A minibinder for chloramphenicol phosphotransferase

The surface that our binder covered, on chloramphenicol phosphotransferase from Roseimicrobium, had three main parts: a helix rich in positive charge, a polar loop, and an arginine-bearing loop leading into a helix with an exposed leucine and tyrosine. Every structure and outcome here came from computation, and none from experiment.

The target sequence was: MPAILLNGTSSAGKTSIAKAIQKLSPEPFIRIALDDFTEMFRWDAIENAEMRRACHKHSIASLHQSMRLLLSGPFPGVIDHVFEQDSWYVDCLAALADHPVLVVGVRCPLEVVQHREVSRGDRRIGLAAYQLPIVHENRSYDLEVDTSTRSPEECAAEILAAYQVKAAAAAVAAADPLNMLQR

We started from this 69-residue minibinder: MSSKREKQNHKPLNAEERAKEEAGFAAISASWTPEEKAEGRELLEDAINGELSLEDLSDDWMEIWRRPQ

The two are predicted to dock like this:
Amino acid sequence: MPAILLNGTSSAGKTSIAKAIQKLSPEPFIRIALDDFTEMFRWDAIENAEMRRACHKHSIASLHQSMRLLLSGPFPGVIDHVFEQDSWYVDCLAALADHPVLVVGVRCPLEVVQHREVSRGDRRIGLAAYQLPIVHENRSYDLEVDTSTRSPEECAAEILAAYQVKAAAAAVAAADPLNMLQR
Amino acid sequence: MSSKREKQNHKPLNAEERAKEEAGFAAISASWTPEEKAEGRELLEDAINGELSLEDLSDDWMEIWRRPQ
């Protein structure tokens, strides 16, 4: 099944957009989030630094493997990701190679994400500032949205419109092999 | 606990790469304790000298960031 891949910093609004996609779409979307995988570990019970590092790497690998399994079924997926490392981006796209994917950059100005980070009050500050120069560098997007100028619902509607075009084109190509000879 | 790892063998960072990682350290460590900053600095020096990959550096900094306060 096809997928929507959201990439952006922590606090950029990806979760709200993914939930809005689920609400607005006539098809049920599976929401597949990096945080759901990292939160499977109880971090406060892991005292060894090297073990916590191994757990984090396993969470990323598990996310990428699980996407393949979940998209093999009858439902599309919306993936909520944060590409802090180039290898995560490469591995994610490789895991999705057999699926039509709309790759979406979810942008938010640094001052806005920092304000959101402070307003949460439940985490150390500085994560978004660390992530911002990394997560978008050398990425190829089908679409970019800015959450400082558009609501989650507006972003989701724009993303779904682009998704429908891409998913329909992929379905036509798969159903008629003779079209591939006329490129 | 045996927390020491084998030194890795990567290309040392050039000046531009080092400046980028220094900026990243300043950002992620903004609210860290002096002890955490010292640990994060030591990891950065290992990466500068090619003894730690940039991916492992990022993971190690994220481990510090996740520690209970």

We began in the binder's third helix with W65→L, where tryptophan had rested against target R123, R124 and L127 and made a backbone hydrogen bond to R124. The predicted outcome was a less stable complex. Leucine touched target R124, L127 and Y130, but the hydrogen bond disappeared and the binder shifted, suggesting that it filled this site poorly.

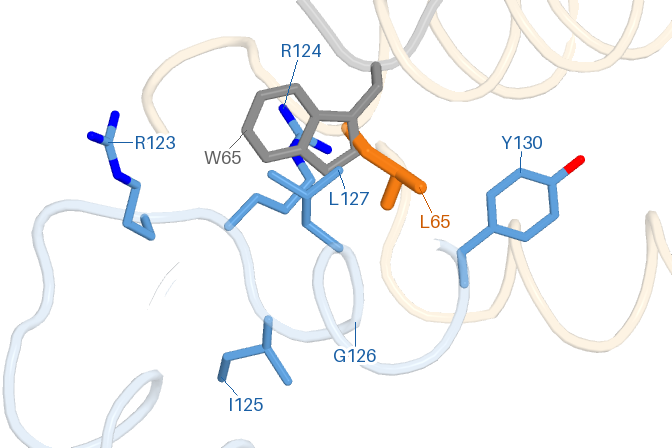
W65→L beside target R123, R124, L127 and Y130, with the old side chain gray, the new one orange and target residues blue. These views use one predicted model apiece and draw its polar contacts as dashes; the discussion ignores those that don't recur across predictions.

In the first helix, I28→T replaced an isoleucine lying against target L127 and Y130. Introducing it lowered the predicted affinity. Threonine reached only Y130, and was probably too small and polar for this hydrophobic patch.

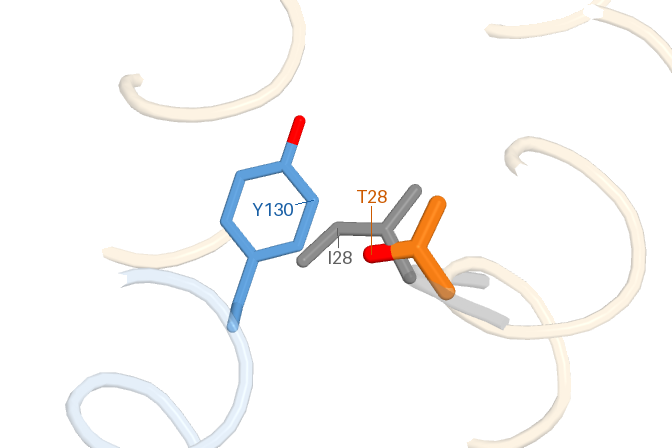
I28→T near target Y130, with the old binder laid onto the new pose.

W65→Y put a different aromatic ring where tryptophan met target R123, R124 and L127. This mutant was predicted to outbind the starting design, and it became the incumbent. Tyrosine gave up R123 but kept the other contacts and added a hydrogen bond to the backbone of target R124. A ring with a hydroxyl plausibly suited a site offering both hydrophobic surface and exposed backbone.

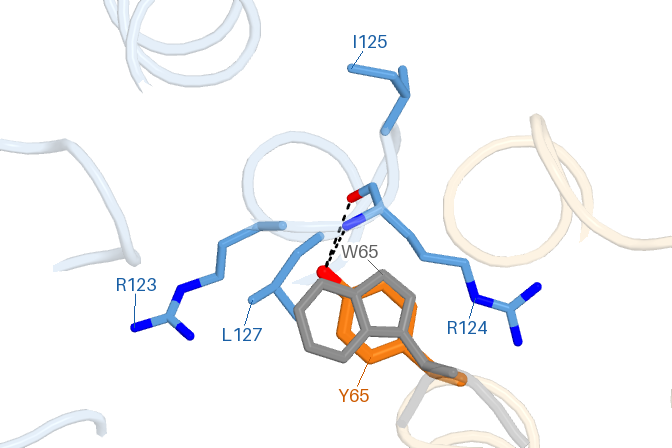
W65→Y beside target R123, R124, I125 and L127.

Next door, R66→K replaced an arginine that, in the new incumbent, leaned on target H56 and hydrogen-bonded to it. Predicted binding went down. Lysine lost H56 and only grazed target R124, so positive charge alone was apparently not enough.

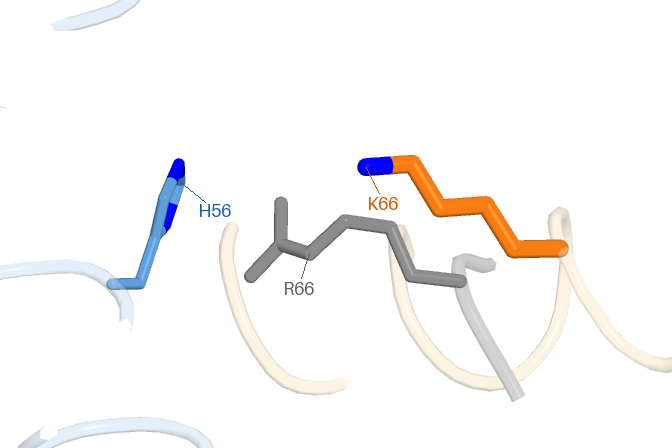
R66→K with target H56.

R67→F changed an arginine in the binder's tail that sat near the like-charged target R52. The mutant was expected to bind far less avidly than the incumbent. Phenylalanine settled against target W43 and R52, but binder I28, D60 and E63 lost packing against target L127, R53 and A49, respectively. Accommodating the ring may have cost more than it gained.

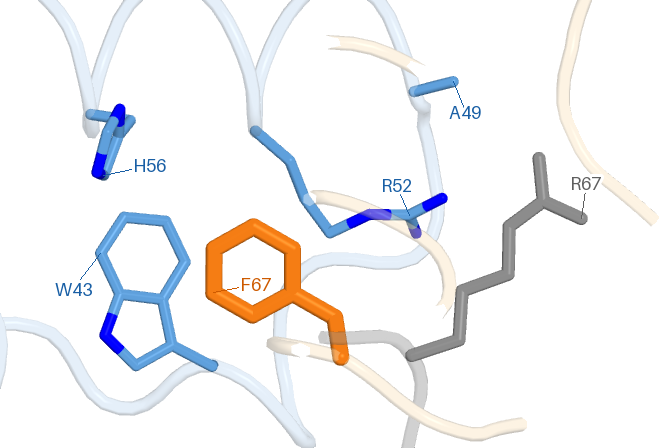
R67→F among target W43, A49, R52 and H56.

Y65→E put an acid in place of the tyrosine that contacted target R124 and L127. Against the incumbent, the prediction was far worse. Glutamate still touched both, but it lost tyrosine's added hydrogen bond and formed no salt bridge with R124. A charge against the hydrophobic L127 was probably costly.

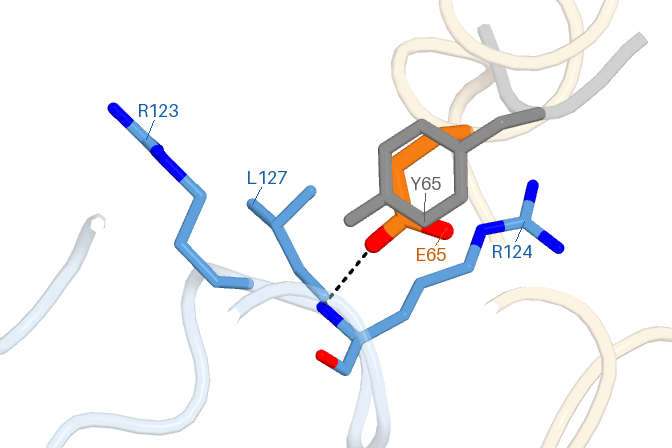
Y65→E beside target R123, R124 and L127.

W32→Y altered a tryptophan in the loop after the binder's first helix, which only brushed target R124. It was computed to destabilize the complex greatly, and no reliable binding arrangement emerged. So faint a contact did not explain this; perhaps the tryptophan supported the binder's own fold.

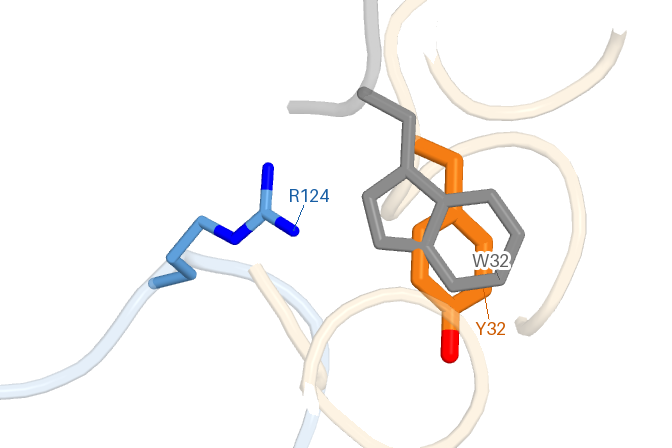
W32→Y near target R124, with the mutant laid onto the earlier design's pose.

Back in the third helix, M62→L replaced a methionine nestled against target E84, L127 and Y130. Introducing leucine kept the predicted affinity about level, and the incumbent stayed. Leucine lost L127 but retained E84 and Y130, which apparently sufficed.

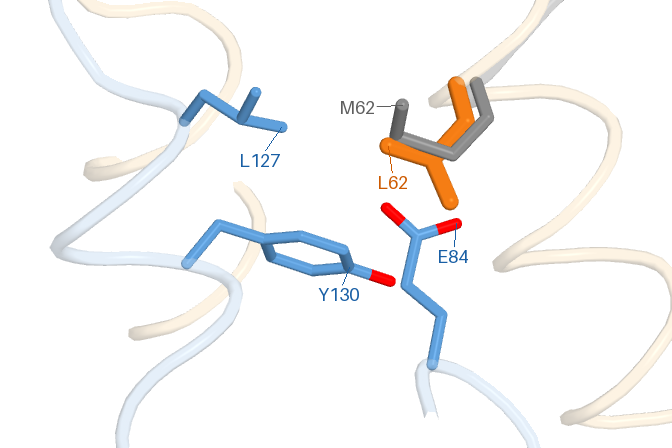
M62→L among target E84, L127 and Y130.

R67→I put a branched hydrophobic side chain in place of the tail arginine near target R52. This binder was predicted to underperform the incumbent by a wide margin. Isoleucine made a backbone hydrogen bond to target R124, but binder D60 and E63 lost the same packing as with phenylalanine. Arginine may have helped indirectly, by keeping this end of the binder well placed.

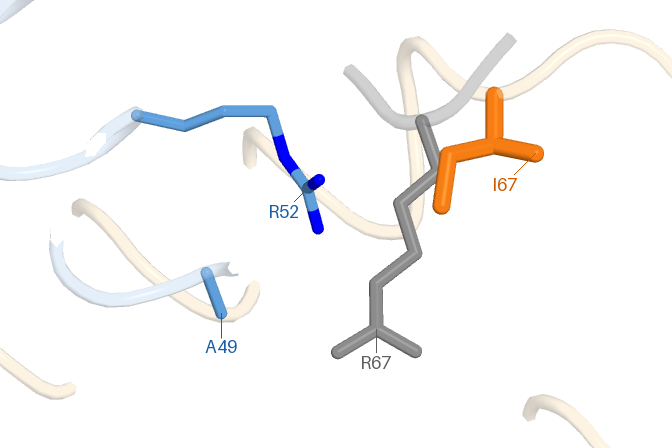
R67→I near target A49 and R52.

Y65→S kept a hydroxyl but removed the ring that lay against target R124 and L127. Modelled binding declined. Serine still touched R124, but without the hydrogen bonds or the L127 contact. The hydroxyl seemingly needed the ring's reach and bulk behind it.

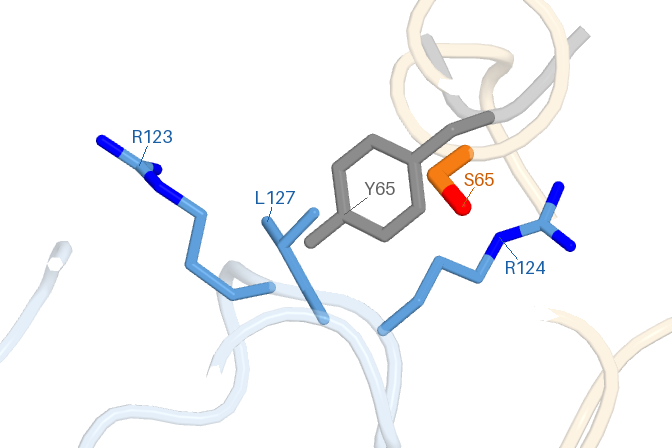
Y65→S beside target R123, R124 and L127.

In the first helix, K20→R exchanged a lysine that formed a salt bridge with target E137. The mutant was expected to bind about as well as the incumbent, and was not carried forward. Arginine made the same bridge, suggesting that either positive side chain would serve.

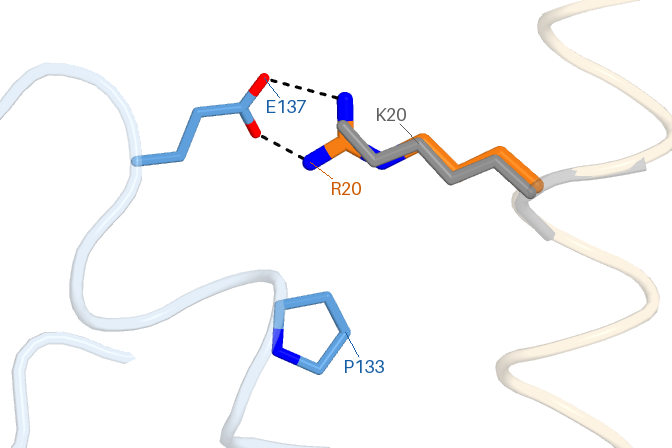
K20→R near target P133 and E137.

R66→N placed a short amide where arginine had engaged target H56. The computed result was worse than the incumbent's. Asparagine found no lasting partner on the target. Taken with lysine, this suggested that H56 called for both arginine's length and its flat guanidinium group.

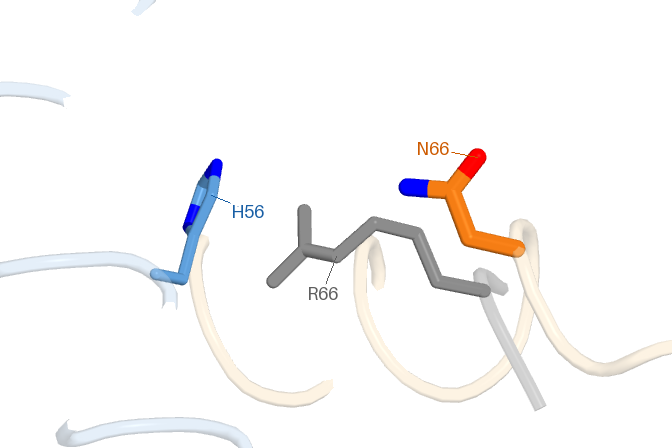
R66→N with target H56.

Early in the third helix, E55→L replaced a glutamate that hydrogen-bonded to target S87 and held target Q85 through packing and a backbone hydrogen bond. The predicted outcome was a much less stable complex, and the binder could not be placed with any certainty. Leucine's side chain cannot hydrogen-bond, so a polar anchor had probably gone.

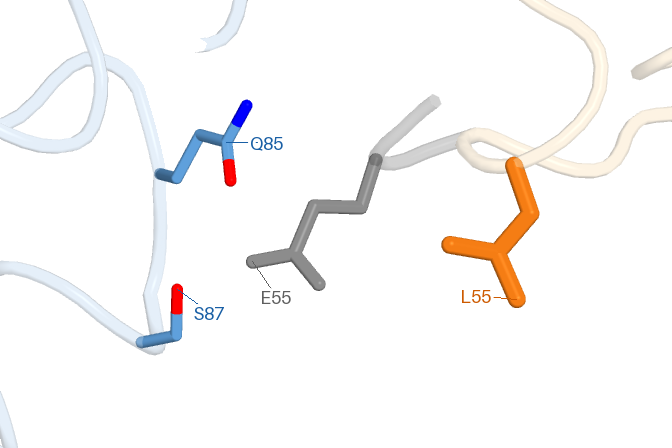
E55→L near target Q85 and S87, with the mutant laid onto the earlier design's pose.

I28→M offered a longer, unbranched side chain where isoleucine met target L127 and Y130. Introducing it reduced the modelled affinity. Methionine kept both contacts, but binder M62 lost its packing against target E84 and Y130. Considering threonine too, isoleucine's shape seemed to matter along with its hydrophobicity.

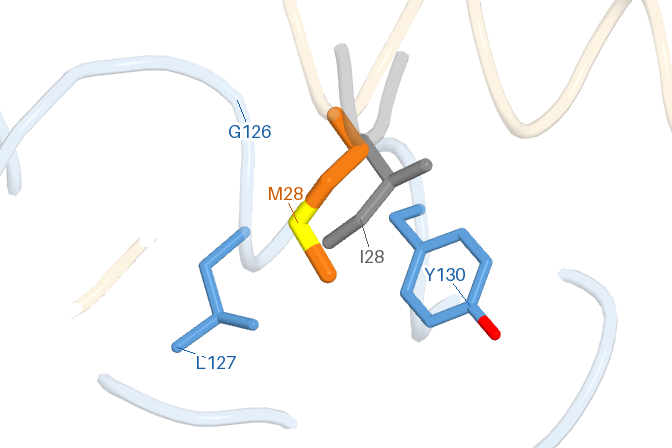
I28→M beside target G126, L127 and Y130.

M62→E brought a charge to the position where methionine touched target E84, L127 and Y130. This binder was predicted to fall far short of the incumbent. The pose moved, leaving glutamate against target H56 and close to the negative E84. Charge repulsion and lost hydrophobic packing probably both contributed.

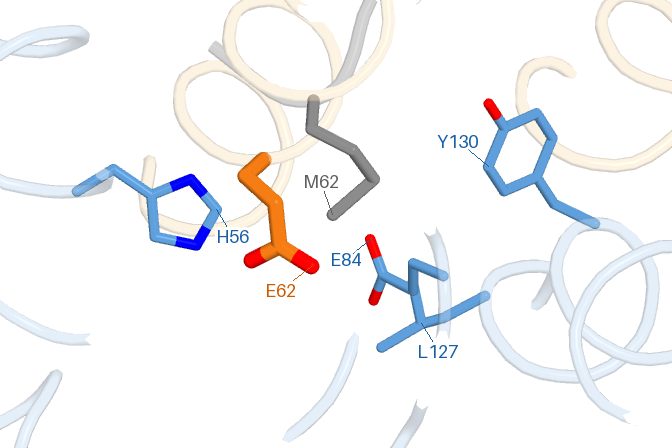
M62→E among target H56, E84, L127 and Y130.

In the same helix, D60→E lengthened an aspartate that lay against target R53 in a salt bridge. Predicted binding weakened. Glutamate preserved both the packing and the bridge. Binder Q69 lost a hydrogen bond to target R124, but that also happened in neutral mutants, so the contacts left this result unexplained.

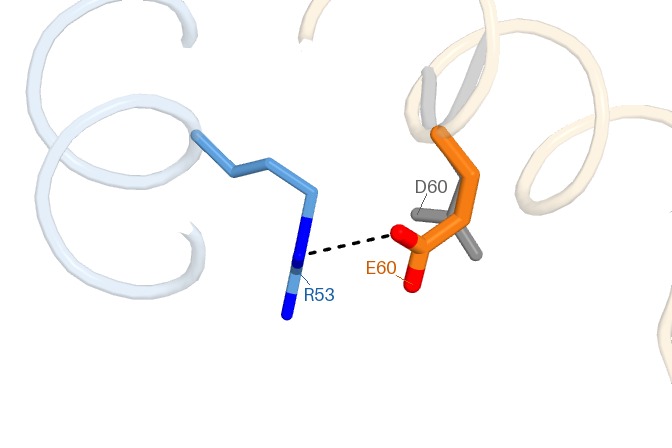
D60→E with target R53.

Nearby, S58→N replaced a serine that hydrogen-bonded to target Y130. The mutant was expected to bind more avidly than the incumbent, and it took over, carrying Y65 along. Asparagine kept that bond, added hydrogen bonds to target E84 and Q85, and rested against Q85. Its amide, both a donor and an acceptor, probably helped by bridging the target's polar loop and Y130.

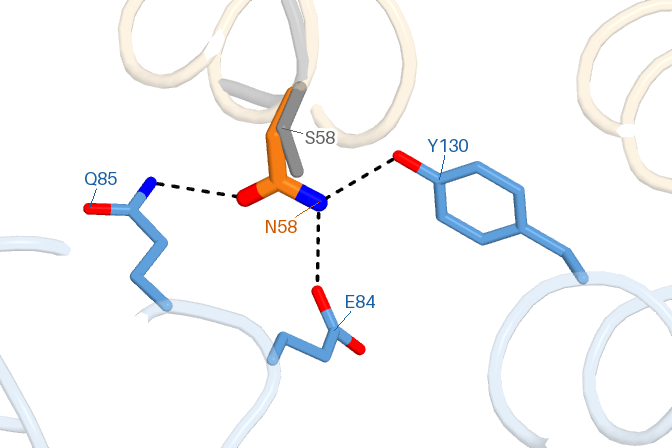
S58→N among target E84, Q85 and Y130.

In the second helix, E36→A trimmed a glutamate that formed a salt bridge with target R124. Against the new incumbent, the prediction was worse. Alanine made no persistent contact, and binder I64 lost its backbone hydrogen bond to R124. A new bond from binder S31 to that arginine apparently could not compensate.

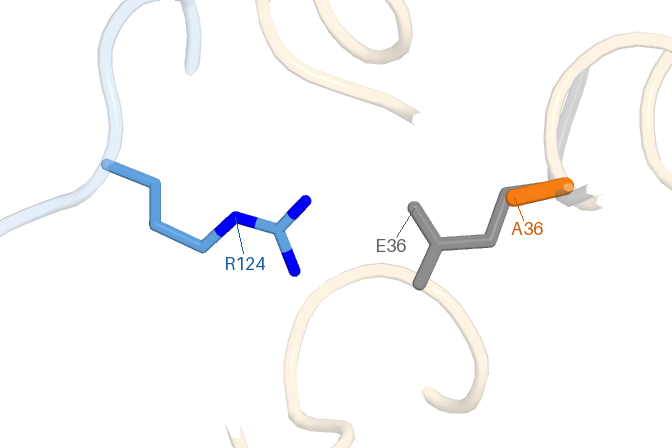
E36→A with target R124.

The best design therefore combined W65→Y and S58→N. It was predicted to bind far better than the start, and its interface was modelled with confidence.

Its sequence was: MSSKREKQNHKPLNAEERAKEEAGFAAISASWTPEEKAEGRELLEDAINGELSLEDLNDDWMEIYRRPQ

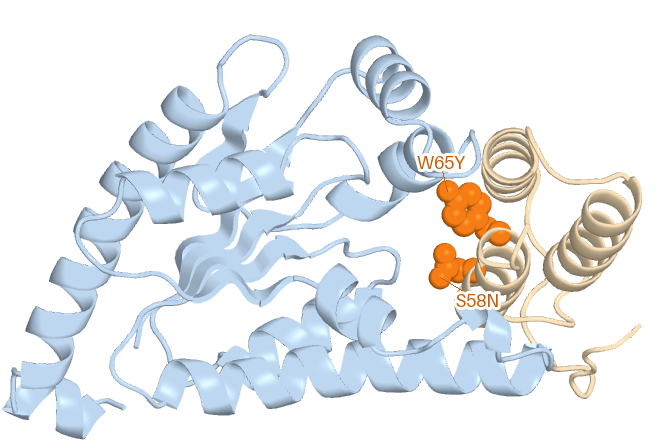
The whole final complex, with the target pale blue, the binder pale orange and the changed side chains, N58 and Y65, as orange spheres.

So what did this target want? The predictions favored an interface carried by the binder's third helix: glutamate at 55 for target Q85 and S87, asparagine at 58 for target E84, Q85 and Y130, and aspartate at 60 for target R53. Further along, they favored methionine or leucine at 62 against target E84 and Y130, tyrosine at 65 against target R124 and L127, and arginine at 66 for target H56. Support came from isoleucine at 28 on the hydrophobic patch, glutamate at 36 facing target R124, and lysine or arginine at 20 facing target E137.

The predictions argued against acids at binder positions 62 and 65, hydrophobic replacements at 55 and 67, and assuming that a similar side chain would do at 28, 60 or 66. They also favored keeping binder W32 and R67, however dispensable their direct contacts looked.